The starting design was a 93-residue helical minibinder that sat against the strands and loops of a beta-propeller repeat-containing protein from Flavobacteriaceae. All structures and effects described here were computed, not measured.

Target: MKTQIKLLALLLICFSYSCSKDDDASDKEESVTDVYAVGYESDGTKNIAKTWKNGVATSLTNGANDANAASVHVVGEDVYVAGNENNVAVIWKNGIKTPLTDGSRPVFVFSVFVSGSDVYAAGMEVFPLSNGERYTARLWKNGVGITLNENKEHAWATSVYVHGNDVYVAGYEADPTTKKFVAKIWKNGMATALTNNLSGSTASAVFVSGTDVYVAGSDFIKGKSVAFIWKNGVATQLSNGTTDATATSVFVSNNNVYVAGSVNDPNQNRIPTLWKNNFPTKSFTKGIDPNANSVFVMDNDVYIGGSETKVATIWKNEQAIKLTDGTYKAQVNSVFVTKK

Starting design: MSFKELSREEKFEIFRIIRALMKSIKRADFFEYYFFYMFELQAEFGLEDDELMEKLIRDAFSILMEMLSGGQIDEKKFDKRFNKLVEKFLKLS

Modelled complex:
Amino acid sequence: MKTQIKLLALLLICFSYSCSKDDDASDKEESVTDVYAVGYESDGTKNIAKTWKNGVATSLTNGANDANAASVHVVGEDVYVAGNENNVAVIWKNGIKTPLTDGSRPVFVFSVFVSGSDVYAAGMEVFPLSNGERYTARLWKNGVGITLNENKEHAWATSVYVHGNDVYVAGYEADPTTKKFVAKIWKNGMATALTNNLSGSTASAVFVSGTDVYVAGSDFIKGKSVAFIWKNGVATQLSNGTTDATATSVFVSNNNVYVAGSVNDPNQNRIPTLWKNNFPTKSFTKGIDPNANSVFVMDNDVYIGGSETKVATIWKNEQAIKLTDGTYKAQVNSVFVTKK
Amino acid sequence: MSFKELSREEKFEIFRIIRALMKSIKRADFFEYYFFYMFELQAEFGLEDDELMEKLIRDAFSILMEMLSGGQIDEKKFDKRFNKLVEKFLKLS
């Protein structure tokens, strides 16, 4: 608690101090870095959807219903957050809620992306069938949803990224014969499989840098989930396959590729992992039940959002910044960093 | 093979595995892990075409969706809800 508060205050002072220094022989205004995190914090009975800006919390919901903030995207002064309150997929813009769904069907939203004035969200919505139900990959643009999976099998849209006029969605869809998931990328609604349907695979995140499309995910090999990155459809294995591993988030900056996820140790404990250019860095977590859900890079600073020891946490360059006091469970799902 | 034909010990092993898997799920890998390991579990017990096992997988997933809509499972609420699921499927089998 006290150490976390002092570290956060030092970080803010360093940002302010750096912005106020005149050491580069420039008359330009000093830039300001803002760090946004979203997720939830329990109040003991319900999960409260939360934002943190430079460590300062704001509640998106009032605790009447369970809620979660899944993804954040910032454009200028506008903060867009996608998530759930009960069975309703929601966009909060500067804290003001707009529903994406009517609450009649189970739904999850995983990703929000803002391009110009267009707000995109990706998720999964459950639709009834005559003899069951279908998990359906959904893409919302400005509140209008479409189904991505034309073959009528179970599918998820996990991540959306817009580059120029192209909308990329990462996710996965069940093979109609084997029923195992196949990692997919949709470009403007057109699906491309990332694997050949041998044993199961999923895609969790997409990032576009110039002409290169990066997808982070997993392939199931010899009874293990194995972390992978696809670059323009070309696979590279990130973990060695001896234990379960996942790749959850990808960010590309200055020709460096950053992937956050996890690799289990030999005792099956989850160990959050950062890969830089396909090579794992040393462990950065020290707590119990740790998770890394999101990576964002600004300049050469690497921000990872997640949790450990029930504490919503940002690791900046592997240094933990605690966002909550650990009284109740909390988690960061998504980090976004701006520099003005 | 069908879920009804499993021994009581086999049924409880399946419930134990499902409970443990559901408790391990986090936001980023939630649906990936659930369905991968459920399909593997079906294959291990020869239950790929069993209607009751398919219903169990769906009903357990619905519990996850309900409880993870707020971001994380409360373990005490989960255990109570999952125990009701076990009672339901023992009666159906």

The binder's second helix laid Phe31 against target Phe108 and Phe110, and Phe35 against target Tyr135, Trp156 and Phe181. Its third helix extended this hydrophobic surface through Phe61 and Met65, while the following loop reached target Asn47. Each design was made from, and compared with, the best so far, termed the reference.

## Design 1: F36R+Y37R

Predicted binding after F36R+Y37R was far worse than that of the reference. On the second helix, Phe36 had rested on target Gly200, Ser201 and Thr202, and Tyr37 had hydrogen-bonded to target Asp244. The mutant could not be placed reliably, so the arginines' contacts were unknown; flexible, charged chains were perhaps poor substitutes for the rings.

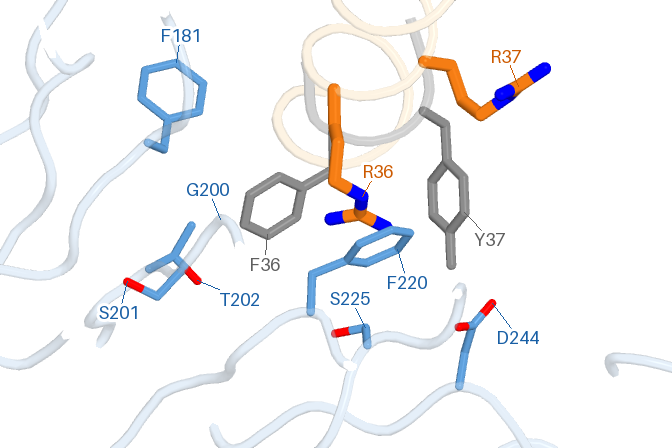
F36R+Y37R near target Thr202, Phe220 and Asp244, with old side chains gray, new ones orange and target residues blue. These views use one predicted model apiece and draw its polar contacts as dashes; the text counts only contacts that most of the models share.

## Design 2: E32G

Introduced into the binder, E32G gave a greatly improved predicted affinity. Glu32, on the second helix, had touched target Thr202 and hydrogen-bonded to Ser204, whereas the glycine backbone bonded to target Tyr172. The binder shifted, bringing its Arg27, Ala28 and Phe30 onto target Asn293, Phe110 and Thr248, respectively, at the cost of some packing by its Phe36 and Glu40. Removing a charged side chain probably let the helix settle more favorably. This design became the reference.

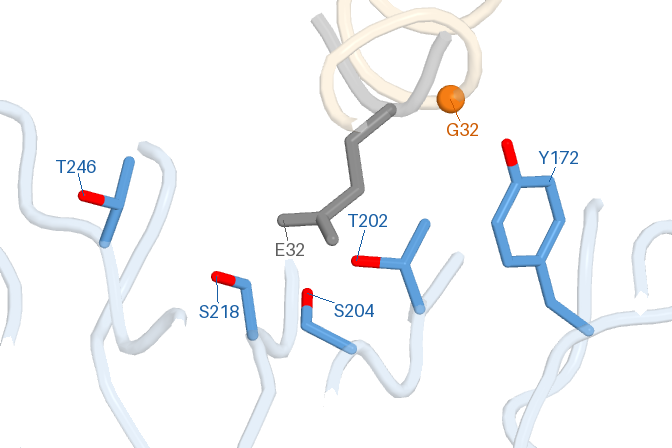
E32G beside target Tyr172, Thr202 and Ser204.

## Design 3: G70D

Introducing G70D was predicted to lower binding. Gly70, in the loop after the third helix, had made a backbone hydrogen bond to target Asn47. Aspartate instead lay against target Asp66 and Glu85 and bonded to the backbones of Ala67, Asn86 and Asn87. Lost glycine flexibility, or the acidic surroundings, may have outweighed these contacts.

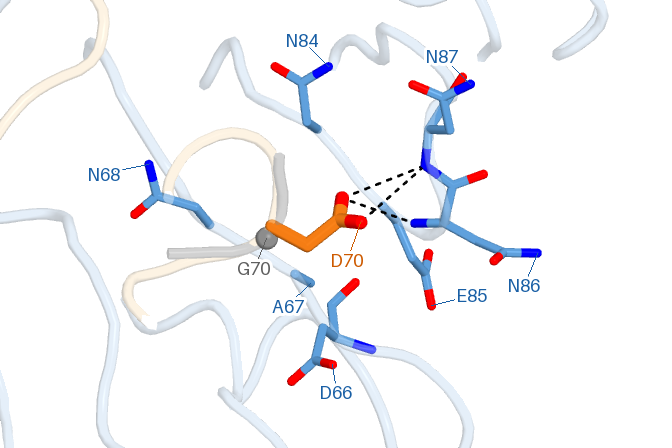
G70D among target Asp66, Ala67, Glu85, Asn86 and Asn87.

## Design 4: G70F+G71N

The expectation from modelling was that G70F+G71N weakened binding severely. Binder Phe70 met target Asn84, Asn86 and Asn87, while position 71 remained at the fringe of the interface. The backbone bonds from binder positions 70 and 72 to target Asn47 both disappeared, suggesting that replacing the glycine pair distorted the loop.

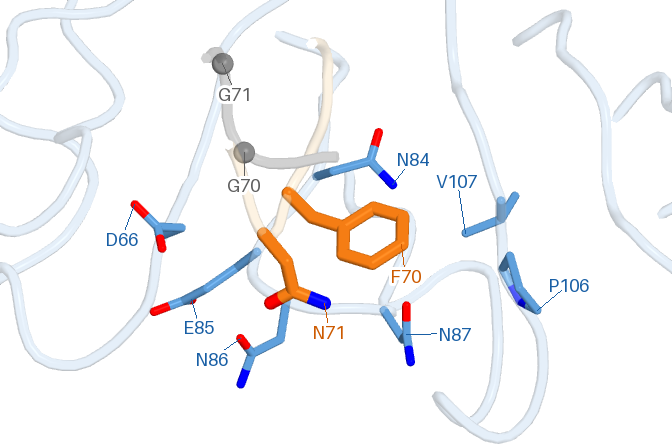
G70F+G71N near target Asp66, Asn84, Asn86 and Asn87.

## Design 5: Y33W+Q72S

For Y33W+Q72S, predicted binding moved in neither direction appreciably. On the second helix, tryptophan lost the tyrosine's hydrogen bond to target Ser218 but stayed against Phe220, Ser225 and Thr246. In the binder loop, Ser72 gave up glutamine's bond to target Lys329, yet touched Tyr40 and still bonded to Asn47. Both replacements seemed adequate, although opposing effects could have cancelled. Neither was kept.

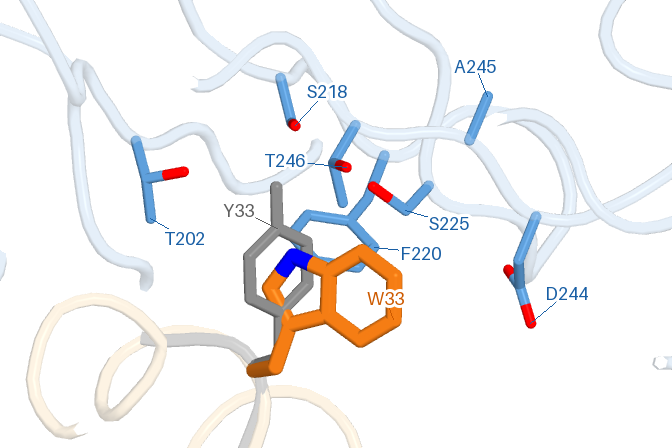
Y33W beside target Ser218, Phe220, Ser225 and Thr246.

## Design 6: D29T

Computed binding after D29T was on par with that of the reference, which was retained. The loop aspartate had only grazed target Phe110, whereas threonine packed against it, plausibly through its methyl group. Elsewhere, binder Gln72 lost its backbone bond to target Asn47.

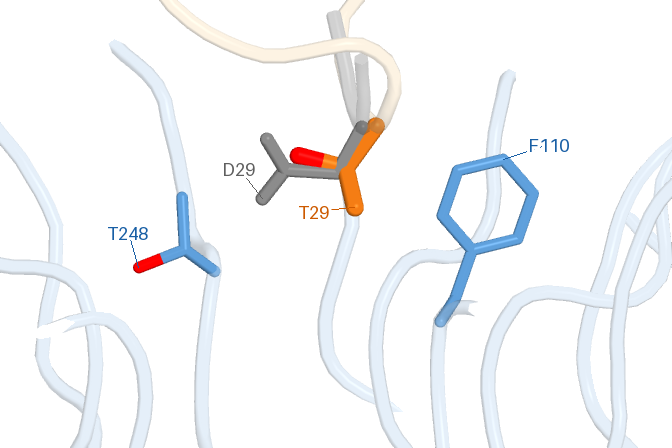
D29T near target Phe110 and Thr248.

## Design 7: L68K+G71S

Placed in the binder, L68K+G71S gave a compromised predicted affinity. Lys68, on the third helix, engaged target Phe108 more than leucine had, and Ser71 merely brushed target Asp66. Binder Met65 lost target Pro106, and binder Gln72 its backbone bond to Asn47. Either a charge beside a hydrophobic ring or a stiffer loop could have been responsible.

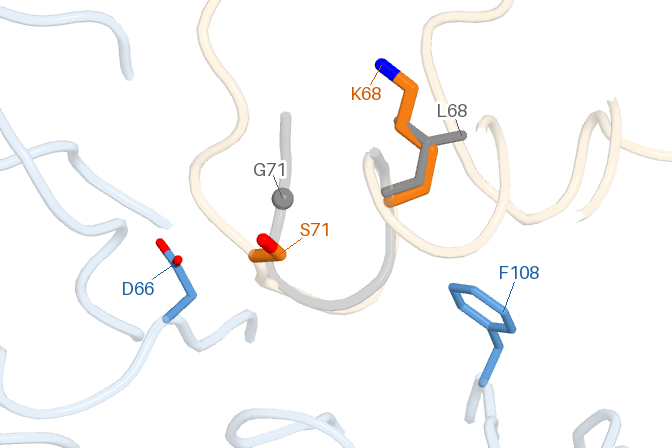
L68K+G71S near target Asp66 and Phe108, with the old binder laid onto the new pose.

## Design 8: A28I+F35Y

Introducing A28I+F35Y was predicted to lower binding sharply. Loop residue Ile28 kept alanine's contacts with target Phe108 and Phe110, and binder Tyr35 kept its aromatic partners while adding a hydrogen bond to target Tyr135. However, binder Phe31 left target Phe108, and binder Met65 left Pro106 and Val126. Extra bulk at either mutated site may have disturbed the neighboring packing.

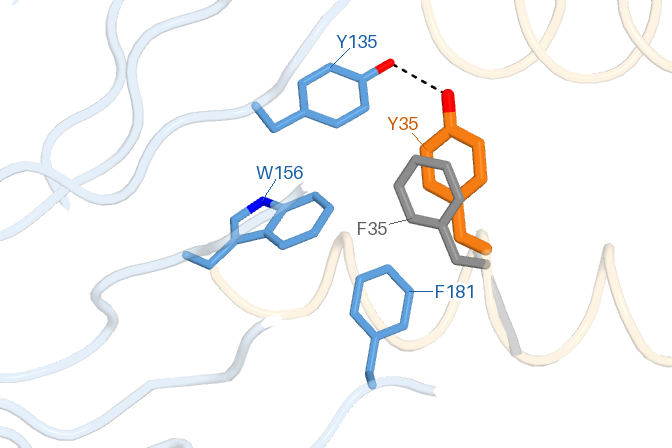
F35Y among target Tyr135, Trp156 and Phe181.

## Design 9: Y33H+S69R

Modelling suggested that Y33H+S69R strengthened binding. Binder His33 preserved the bond to target Ser218 and added one to Ser225, remaining against Phe220 and Thr246. On the third helix, Ser69 had contacted only target Phe108; arginine also reached Asn86 and hydrogen-bonded to Asn87. Both appeared to suit polar patches bordering aromatic residues, though their contributions were not separated. The pair joined E32G in the new reference.

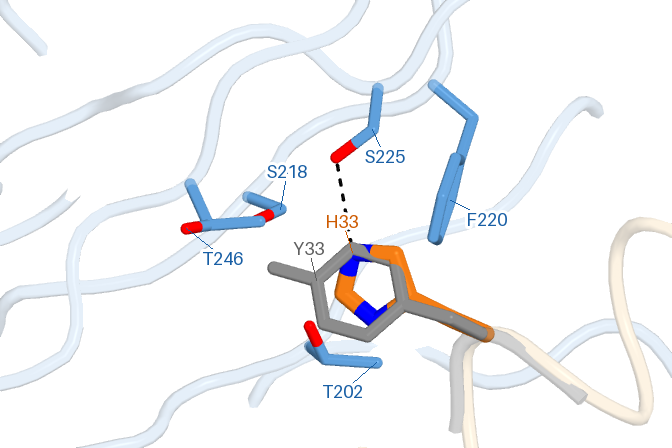
Y33H beside target Ser218, Phe220, Ser225 and Thr246.

## Design 10: L21V

With L21V, predicted binding showed no clear movement, and the reference stood. Neither side chain at this first-helix position touched the target consistently. Binder Phe39 gained contact with target Lys180, while binder Arg27 lost its bond to Asn293 and binder Met65 its contact with Pro106.

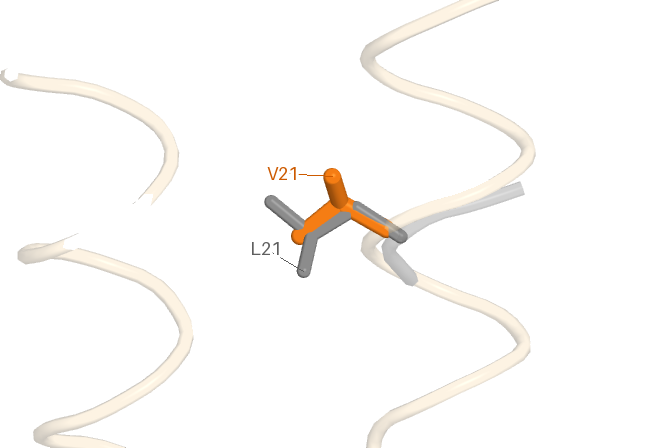
L21V, with no target residue close enough to be drawn.

## Design 11: R27N+Y37K

Modelled binding after R27N+Y37K fell far below that of the reference. Loop residue Arg27 had lain against and bonded to target Asn293; the shorter asparagine only skimmed Phe110 and Trp156. Binder Lys37 replaced tyrosine's hydrogen bond to target Asp244 with a salt bridge and bonded to the Gly223 backbone. The binder sat differently, suggesting that one or both original residues had helped orient it.

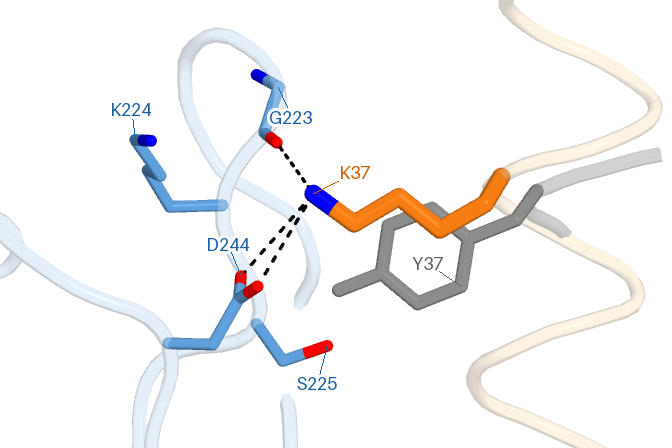
Y37K near target Gly223, Lys224, Ser225 and Asp244.

## Design 12: A28R+F35L

Together, A28R+F35L gave a greatly reduced predicted affinity. Binder Ala28 and Phe35 had both nestled against the target's aromatic rings, but neither replacement held a lasting contact. The pose shifted, and binder Arg27 parted from target Asn293. Arginine was probably too large for the alanine site, or leucine too small to replace the ring.

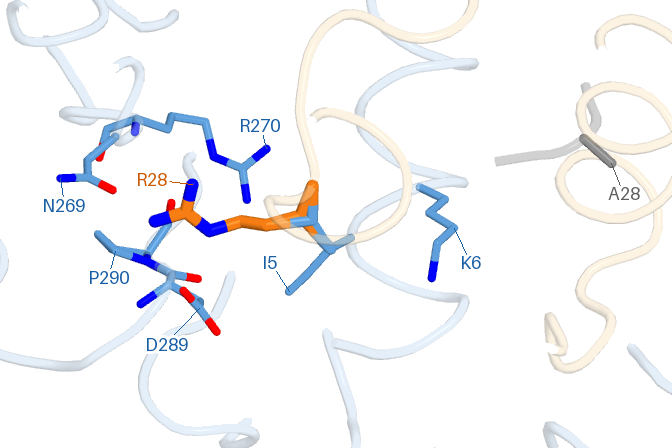
A28R near target Asn269, Arg270 and Asp289, with the old binder laid onto the new pose.

## Design 13: Q42K

Introducing Q42K was predicted to leave binding intact. This second-helix position had no stable target contact before or after, which likely explained its tolerance of a charge. Binder Phe39 came against target Lys179 and Lys180, without evident benefit, and the mutation was not kept.

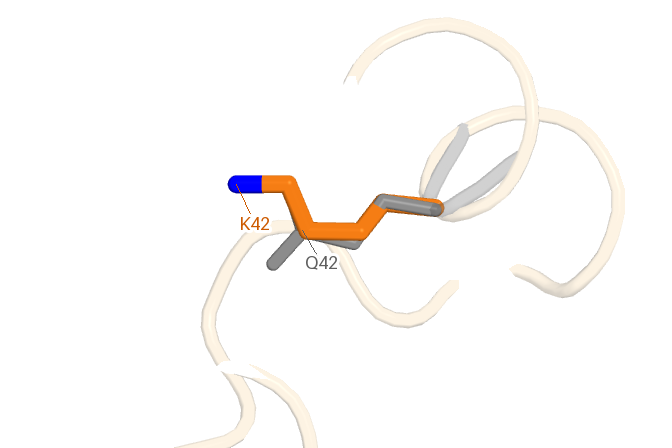
Q42K, with no target residue near enough to be shown.

## Design 14: F36S+G70R

The prediction for F36S+G70R was weaker binding. Binder Ser36 retained phenylalanine's contact with target Phe220 but not Gly223. Binder Arg70 kept the backbone bond to target Asn47 and formed a salt bridge with Asp66. Although the binder loop around Arg27 gained contacts, its His33, Phe35 and Met65 lost interactions with target Ser225, Trp156 and Pro106, respectively. These losses may have outweighed the gains.

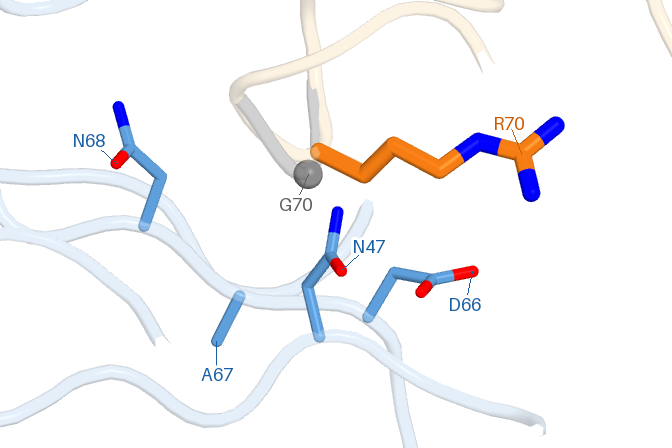
G70R beside target Asn47, Asp66, Ala67 and Asn68.

## What the predictions favored

The best design overall was Design 9, carrying E32G+Y33H+S69R, with a confidently modelled interface and far better predicted binding than the start.

Its sequence: MSFKELSREEKFEIFRIIRALMKSIKRADFFGHYFFYMFELQAEFGLEDDELMEKLIRDAFSILMEMLRGGQIDEKKFDKRFNKLVEKFLKLS

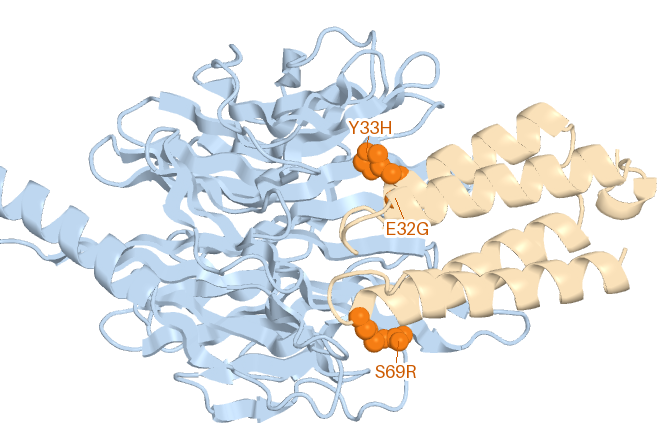
The whole complex, with the target pale blue, the binder pale orange and side chains differing from the start as orange spheres.

The predictions favored a hydrophobic center in which binder Ala28, Phe31, Phe35, Phe61 and Met65 covered the target's aromatic patch around Phe108 and Trp156. Glycine was strongly preferred to glutamate at binder position 32, the only gain traced to a single mutation. Around this center, they favored a binder with a ring at position 36 and hydrogen-bonding side chains in Arg27, His33, Tyr37 and Arg69.

Replacing binder Gly70 was disfavored. So were replacing Gly71, enlarging Ala28, and exchanging Arg27, Phe35, Phe36, Tyr37 or Leu68, although these binder mutations were examined only in pairs. A new salt bridge or hydrogen bond did not by itself ensure better predicted binding, particularly when the surrounding packing gave way.